The starting design was an 83-residue minibinder modelled against a Paramecium protein, the pseudouridine synthase I TruA alpha/beta domain-containing protein.

Target sequence, possibly one domain of the protein: MSRNYFKQKVLLTFGYNGANYHGLQIQKGVEFETVESKLFQALKDSNLIMEQNSNDLSKSGWSRGARTDKGVHALCNSIAVKLCINKEFFKDEIEQNEEENVSKLRDKSKVDYSKVLNVINSNLPNDIKVHSIKLVTQGFDVRKNARYRFYEYIAPVSIYSEKKGEEILEKVSNLVKKFVGTHNFHNYSRGMKYTDPQSMRYILSIQVELFKCQDREFFKFLIHGQSFIYHQIRKMMGIVIQIFQEELPDSFIDNTFFKNQLRIILAPAEGLFLNRISFEGYNTKFDIPQRLEIEEEDQIKIDQFRPTIVDFICEQEIKNQTFTNWLKILKEKNFNIEEEEENNNKAENDD

Starting binder: MKFDFDDDGDETDRLLKELMEHVMEYYEKHGKVPDADDPEEYEKFLEEFKEKSEGEFFYDKNLLDFIKDLTPYLSEVFLEYLK

The binder sat on the target in two ways. Its acidic opening loop and the start of helix 1 formed salt bridges with the target's Arg143, Arg147, Arg149 and Arg201. Helix 3 laid aromatic and aliphatic side chains across the target's Pro197, Met200 and Tyr202.

All structures and outcomes here were computed rather than measured, with each replacement judged by how a structure prediction model rated the interface. Each trial was made on, and compared with, the best design so far, called the incumbent.

## Trial 1: Leu63→Thr

Leu63→Thr had essentially no predicted effect. In helix 3, the leucine had rested against the target's Arg147, and threonine hydrogen-bonded to that arginine instead. The binder's Phe58 also took over from Tyr59 against Arg147, so the exchanges may have balanced out.

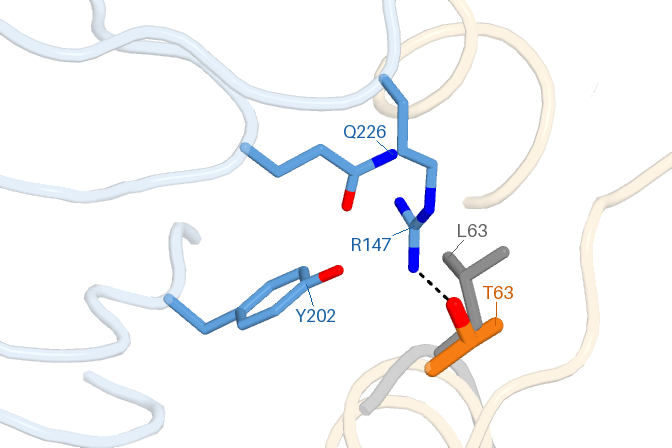
Leu63→Thr, with the old side chain in gray, the new one in orange, and the target's Arg147, Tyr202 and Gln226 in blue. In every panel, a dashed line is a polar contact in that particular model; the text follows the consensus of the predictions, so the two can differ.

## Trial 2: Glu11→Arg

Glu11→Arg was expected to hurt. The helix 1 glutamate had formed a salt bridge with the target's Arg147, whereas arginine only grazed the surface. The bridge from binder Asp10 to target Arg149 also disappeared. A positive charge probably suited this basic patch poorly.

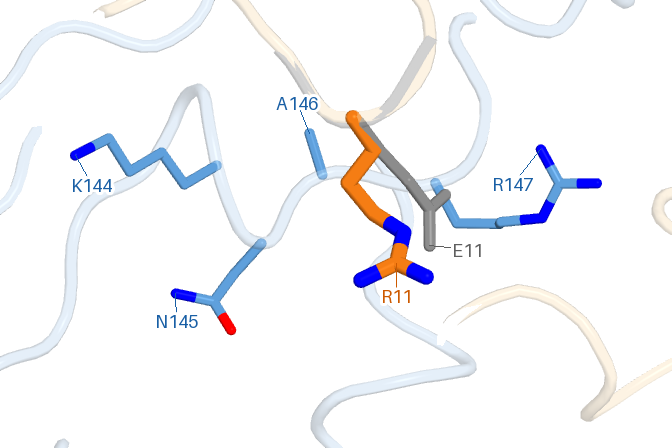
Glu11→Arg beside the target's Lys144, Asn145, Ala146 and Arg147.

## Trial 3: Phe66→Ser

Phe66→Ser gave a poorer predicted binder. From helix 3, the phenylalanine ring had touched the target's Thr182, Met200, Arg201, Tyr202 and Gln226. Serine reached only Tyr202, and was likely too small and polar to fill the space between them.

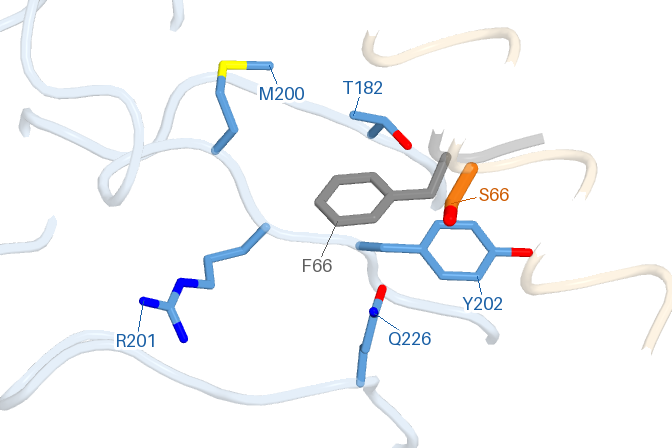
Phe66→Ser among the target's Thr182, Met200, Arg201, Tyr202 and Gln226.

## Trial 4: Leu70→Ile

Leu70→Ile was predicted to boost binding and was carried forward. Both side chains lay against the target's Met200 from helix 3. Elsewhere, binder Phe5 gained contact with target Gln198, and binder Thr12 met target Arg201 and hydrogen-bonded to Gln226, while binder Asn62 lost target Leu204. Isoleucine branches closer to the backbone, which may have subtly reseated the binder.

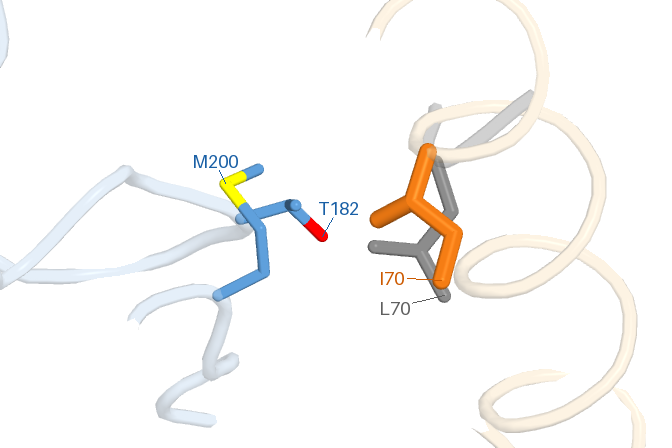
Leu70→Ile next to the target's Thr182 and Met200.

## Trial 5: Asn62→His

With Asn62→His, predicted binding stayed level with the incumbent. The helix 3 asparagine had hydrogen-bonded to the target's Tyr148 and leaned on Tyr202. Histidine kept Tyr202, lost the hydrogen bond and reached the target's Leu204, apparently an even trade of polar contact for packing.

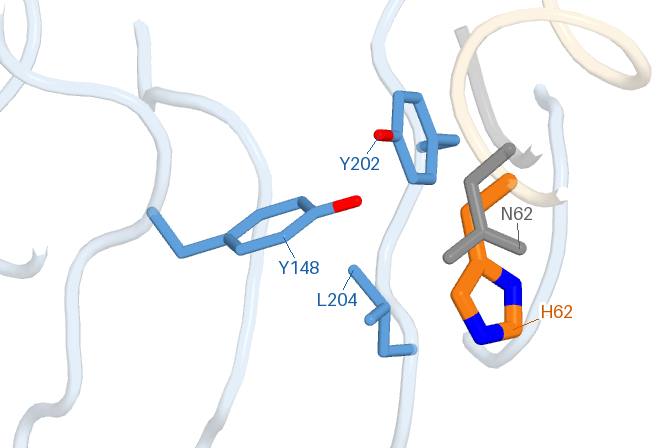
Asn62→His with the target's Tyr148, Tyr202 and Leu204.

## Trial 6: Asp8→Glu

Asp8→Glu was expected neither to help nor to hurt. The loop aspartate had made a backbone hydrogen bond with the target's Arg143, which glutamate merely brushed. That bond seemed dispensable, at least with the negative charge preserved.

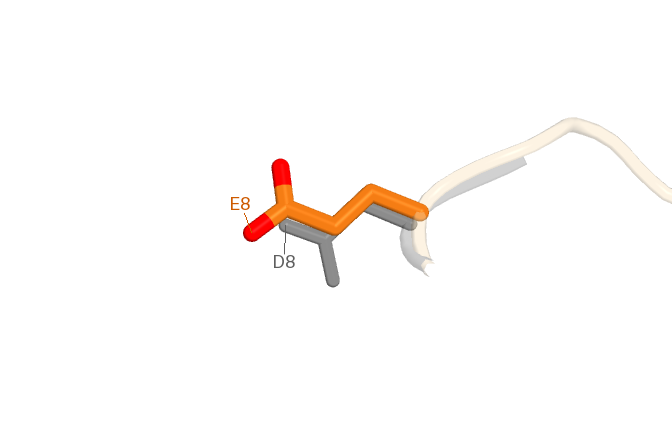
Asp8→Glu, with no target residue near enough to be drawn.

## Trial 7: Asp4→Pro

The predicted effect of Asp4→Pro was neutral. Neither residue held a lasting contact with the target. Proline removes a charge and restricts the backbone, and this part of the opening loop appeared to tolerate both.

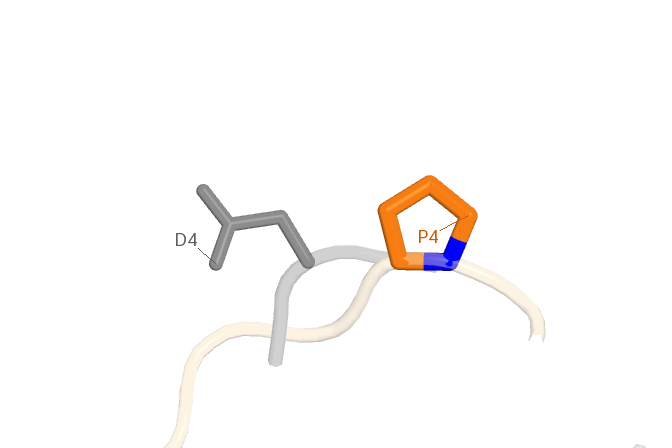
Asp4→Pro, with no target residue close enough to appear.

## Trial 8: Tyr73→Gln

Tyr73→Gln underperformed in silico. The helix 3 tyrosine had hydrogen-bonded to the backbone of the target's Tyr194 and Asp196 while nestling against Tyr194, Pro197 and Met200. Glutamine retained only Met200. A salt bridge from binder Asp6 to target Arg143 and contact between binder Met20 and target Pro197 appeared, but evidently did not compensate.

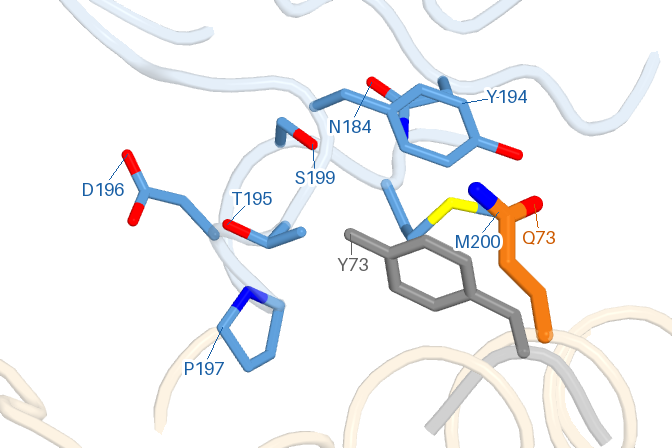
Tyr73→Gln and nearby target residues, including Tyr194, Asp196, Pro197 and Met200.

## Trial 9: Leu63→Tyr

Leu63→Tyr roughly matched the incumbent in silico. Tyrosine preserved leucine's contact with the target's Arg147 and extended to Gln226. Together with the earlier threonine, this suggested a position tolerant of quite different sizes and polarities.

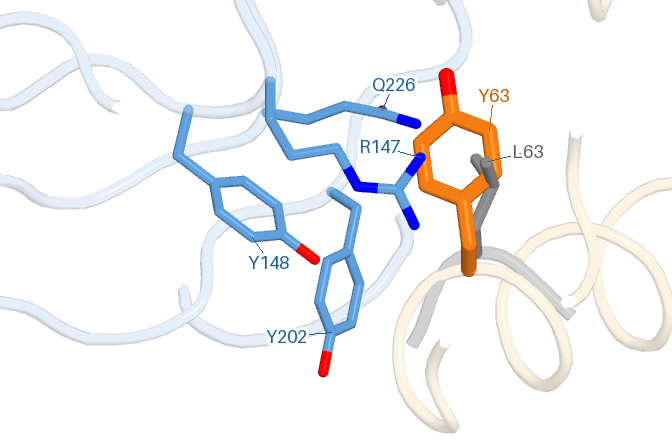
Leu63→Tyr near the target's Arg147, Tyr148, Tyr202 and Gln226.

## Trial 10: Tyr73→Asn

Tyr73→Asn was predicted to diminish binding. Like glutamine, asparagine kept the target's Met200 but gave up the backbone hydrogen bonds and the contacts with Tyr194 and Pro197. An amide can form hydrogen bonds, but these side chains probably lacked tyrosine's reach and broad, flat surface.

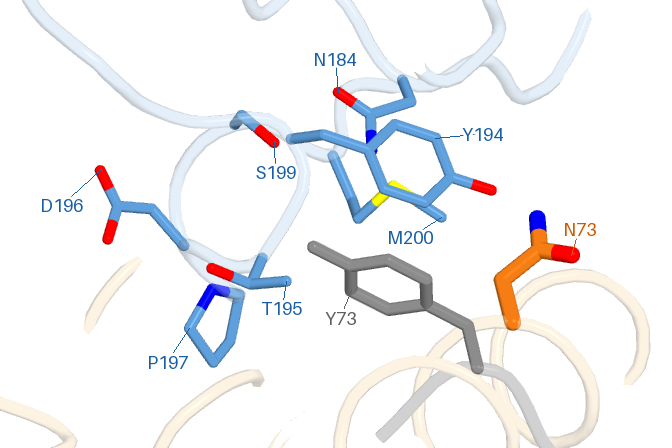
Tyr73→Asn facing target residues that include Tyr194, Asp196, Pro197 and Met200.

## Trial 11: Asp6→Glu

Asp6→Glu left predicted binding about the same. In the incumbent, this loop aspartate only skimmed the target's Arg143 and Gln198, and glutamate skimmed Gln198 alone. There was seemingly little to lose, and the extra length found no firm partner.

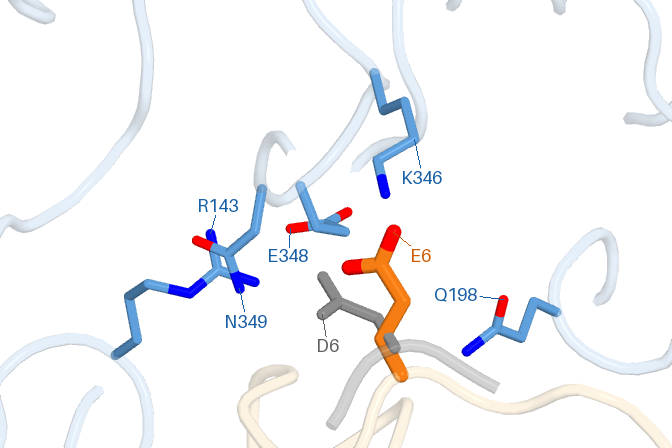
Asp6→Glu with the target's Arg143, Gln198, Lys346, Glu348 and Asn349.

## Trial 12: Thr12→Leu

Thr12→Leu made neither a better nor a poorer predicted binder. In helix 1, leucine gave up threonine's hydrogen bonds to the target's Gln226 and Ser227, but still lay against Arg201 and Gln226 and added Tyr202. The extra packing, with a new salt bridge from binder Asp10 to target Arg201, may have offset the loss.

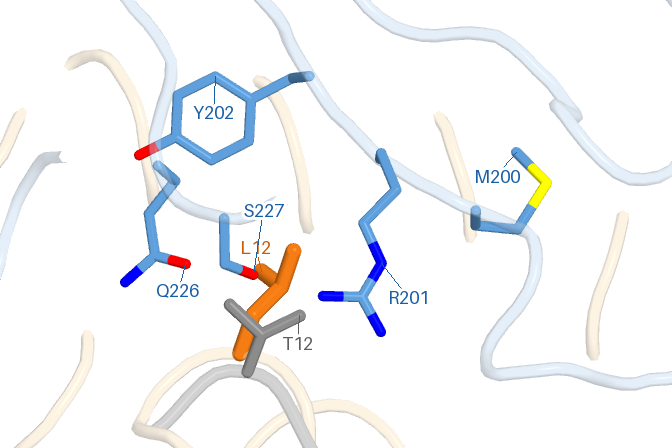
Thr12→Leu alongside the target's Met200, Arg201, Tyr202, Gln226 and Ser227.

## Trial 13: Asp10→Glu

For Asp10→Glu, the predicted effect was negative. The loop aspartate had touched the target's Arg143, formed a salt bridge with Arg149 and hydrogen-bonded to Ser227. Glutamate lost all of these and sat near the target's similarly charged Asp141. The binder shifted, and its Phe5 left the target's Pro197 and Gln198. Since the charge was unchanged, side-chain length likely mattered here.

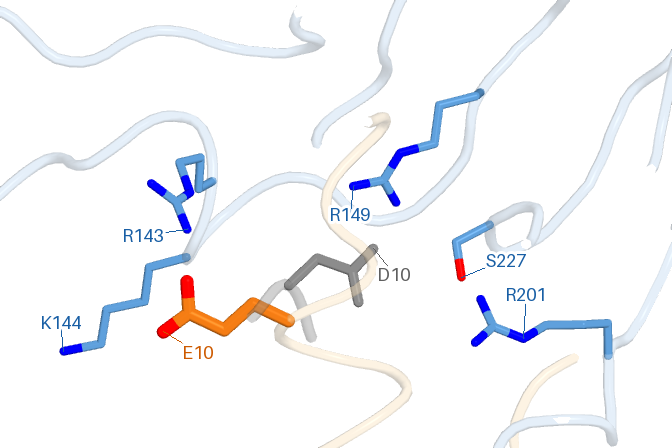
Asp10→Glu amid the target's Arg143, Lys144, Arg149, Arg201 and Ser227.

## Trial 14: Leu16→Ile

Leu16→Ile outperformed the incumbent in silico and was kept alongside Ile70. Isoleucine covered the same target residues from helix 1, Pro197 and Gln198, while the binder's nearby Asp13 gained a backbone hydrogen bond with Gln198. The altered shape may have let the helix settle more snugly.

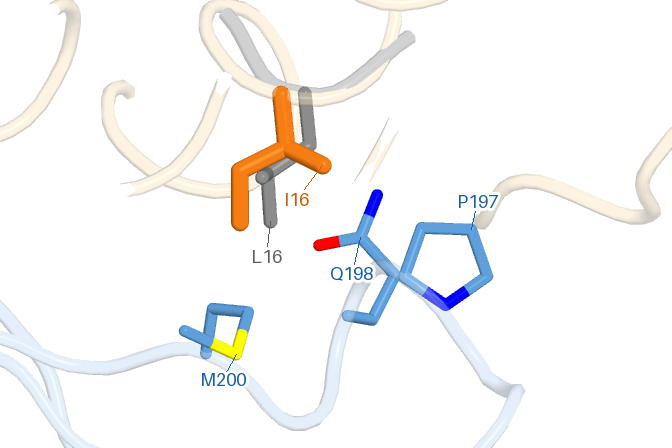
Leu16→Ile by the target's Pro197, Gln198 and Met200.

## Trial 15: Asp65→Lys

Asp65→Lys was expected to help, and it joined the incumbent. The helix 3 aspartate had made no stable target contact, whereas lysine reached the target's Tyr202. Lysine's long hydrocarbon stem can lie against an aromatic ring. That may have outweighed the loss of binder Thr12's contact with target Arg201 and of a hydrogen bond from binder Tyr59 to target Arg147.

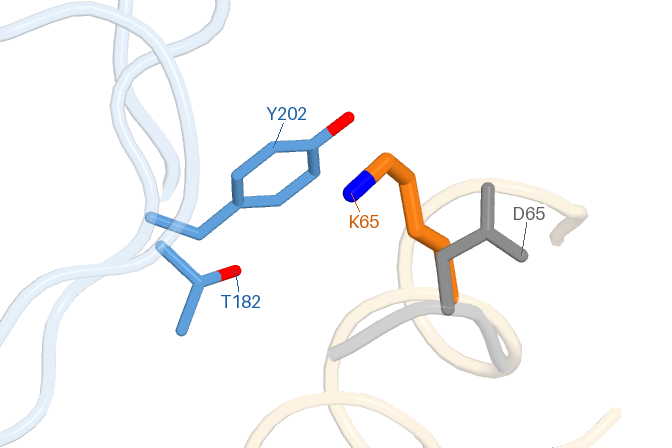
Asp65→Lys with the target's Thr182 and Tyr202.

## Trial 16: Asp6→Asn

Asp6→Asn brought no clear change in predicted binding. The aspartate by now had no persistent target contact, and asparagine made a backbone hydrogen bond with the target's Gln198. Binder Asp10 no longer sat near the like charge of target Asp351, but binder Asp13 lost its salt bridge to target Arg143. As with glutamate, the choice at position 6 seemed to matter little.

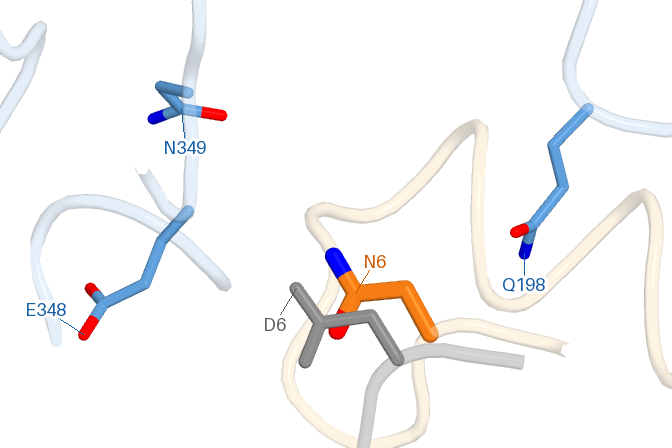
Asp6→Asn near the target's Gln198, Glu348 and Asn349.

## Trial 17: Tyr73→Glu

Tyr73→Glu produced a far poorer predicted binder. Tyrosine's hydrogen bonds and packing all vanished, including the contact with target Met200 that both amides had kept, and glutamate scarcely reached the target's Thr195. The binder also shifted on the target. Losing the ring was probably compounded by bringing a negative charge to a largely nonpolar spot.

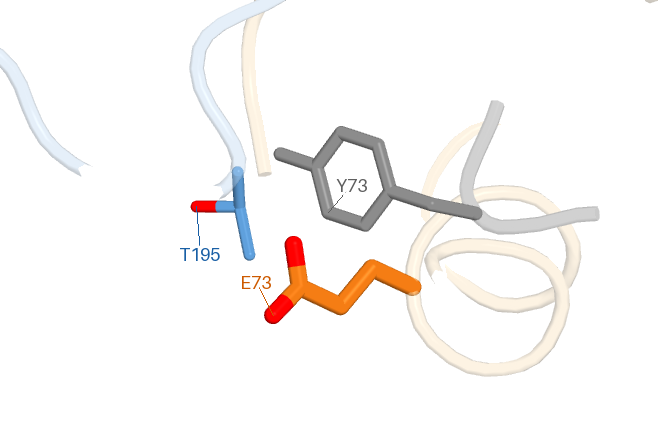
Tyr73→Glu near the target's Thr195, with the old binder laid onto the new pose.

## What the predictions favored

The best design combined Leu16→Ile/Asp65→Lys/Leu70→Ile. It was a far better predicted binder than the start, and its interface was modelled with confidence.

Final binder: MKFDFDDDGDETDRLIKELMEHVMEYYEKHGKVPDADDPEEYEKFLEEFKEKSEGEFFYDKNLLKFIKDITPYLSEVFLEYLK

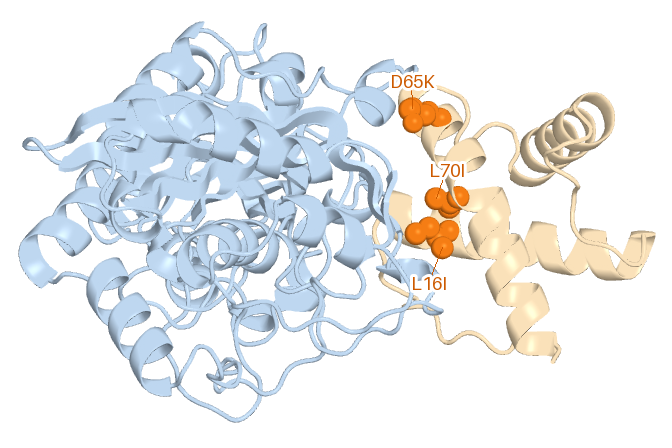
The whole final complex, with the target in pale blue, the binder in pale orange, and side chains that differ from the start as orange spheres.

The predictions favored aromatic anchors on binder helix 3: Phe66 filling the space around the target's Met200 and Tyr202, and Tyr73 pairing ring contact with hydrogen bonds to the target backbone. Around them, isoleucine was preferred to leucine at binder positions 16 and 70, against target Pro197 and Met200 respectively. At position 65, lysine, long enough to reach target Tyr202, was preferred to aspartate.

Opposite the target's arginines, the predictions favored well-placed acids, with the short Asp10 facing Arg149 and Glu11 facing Arg147. Binder positions 4, 6, 8, 12, 62 and 63 accepted the replacements tried without clear gain or loss. For predicted binding, the things to avoid were a longer acid at 10, a positive charge at 11, a small polar residue at 66, and an amide or, above all, an acid in place of Tyr73.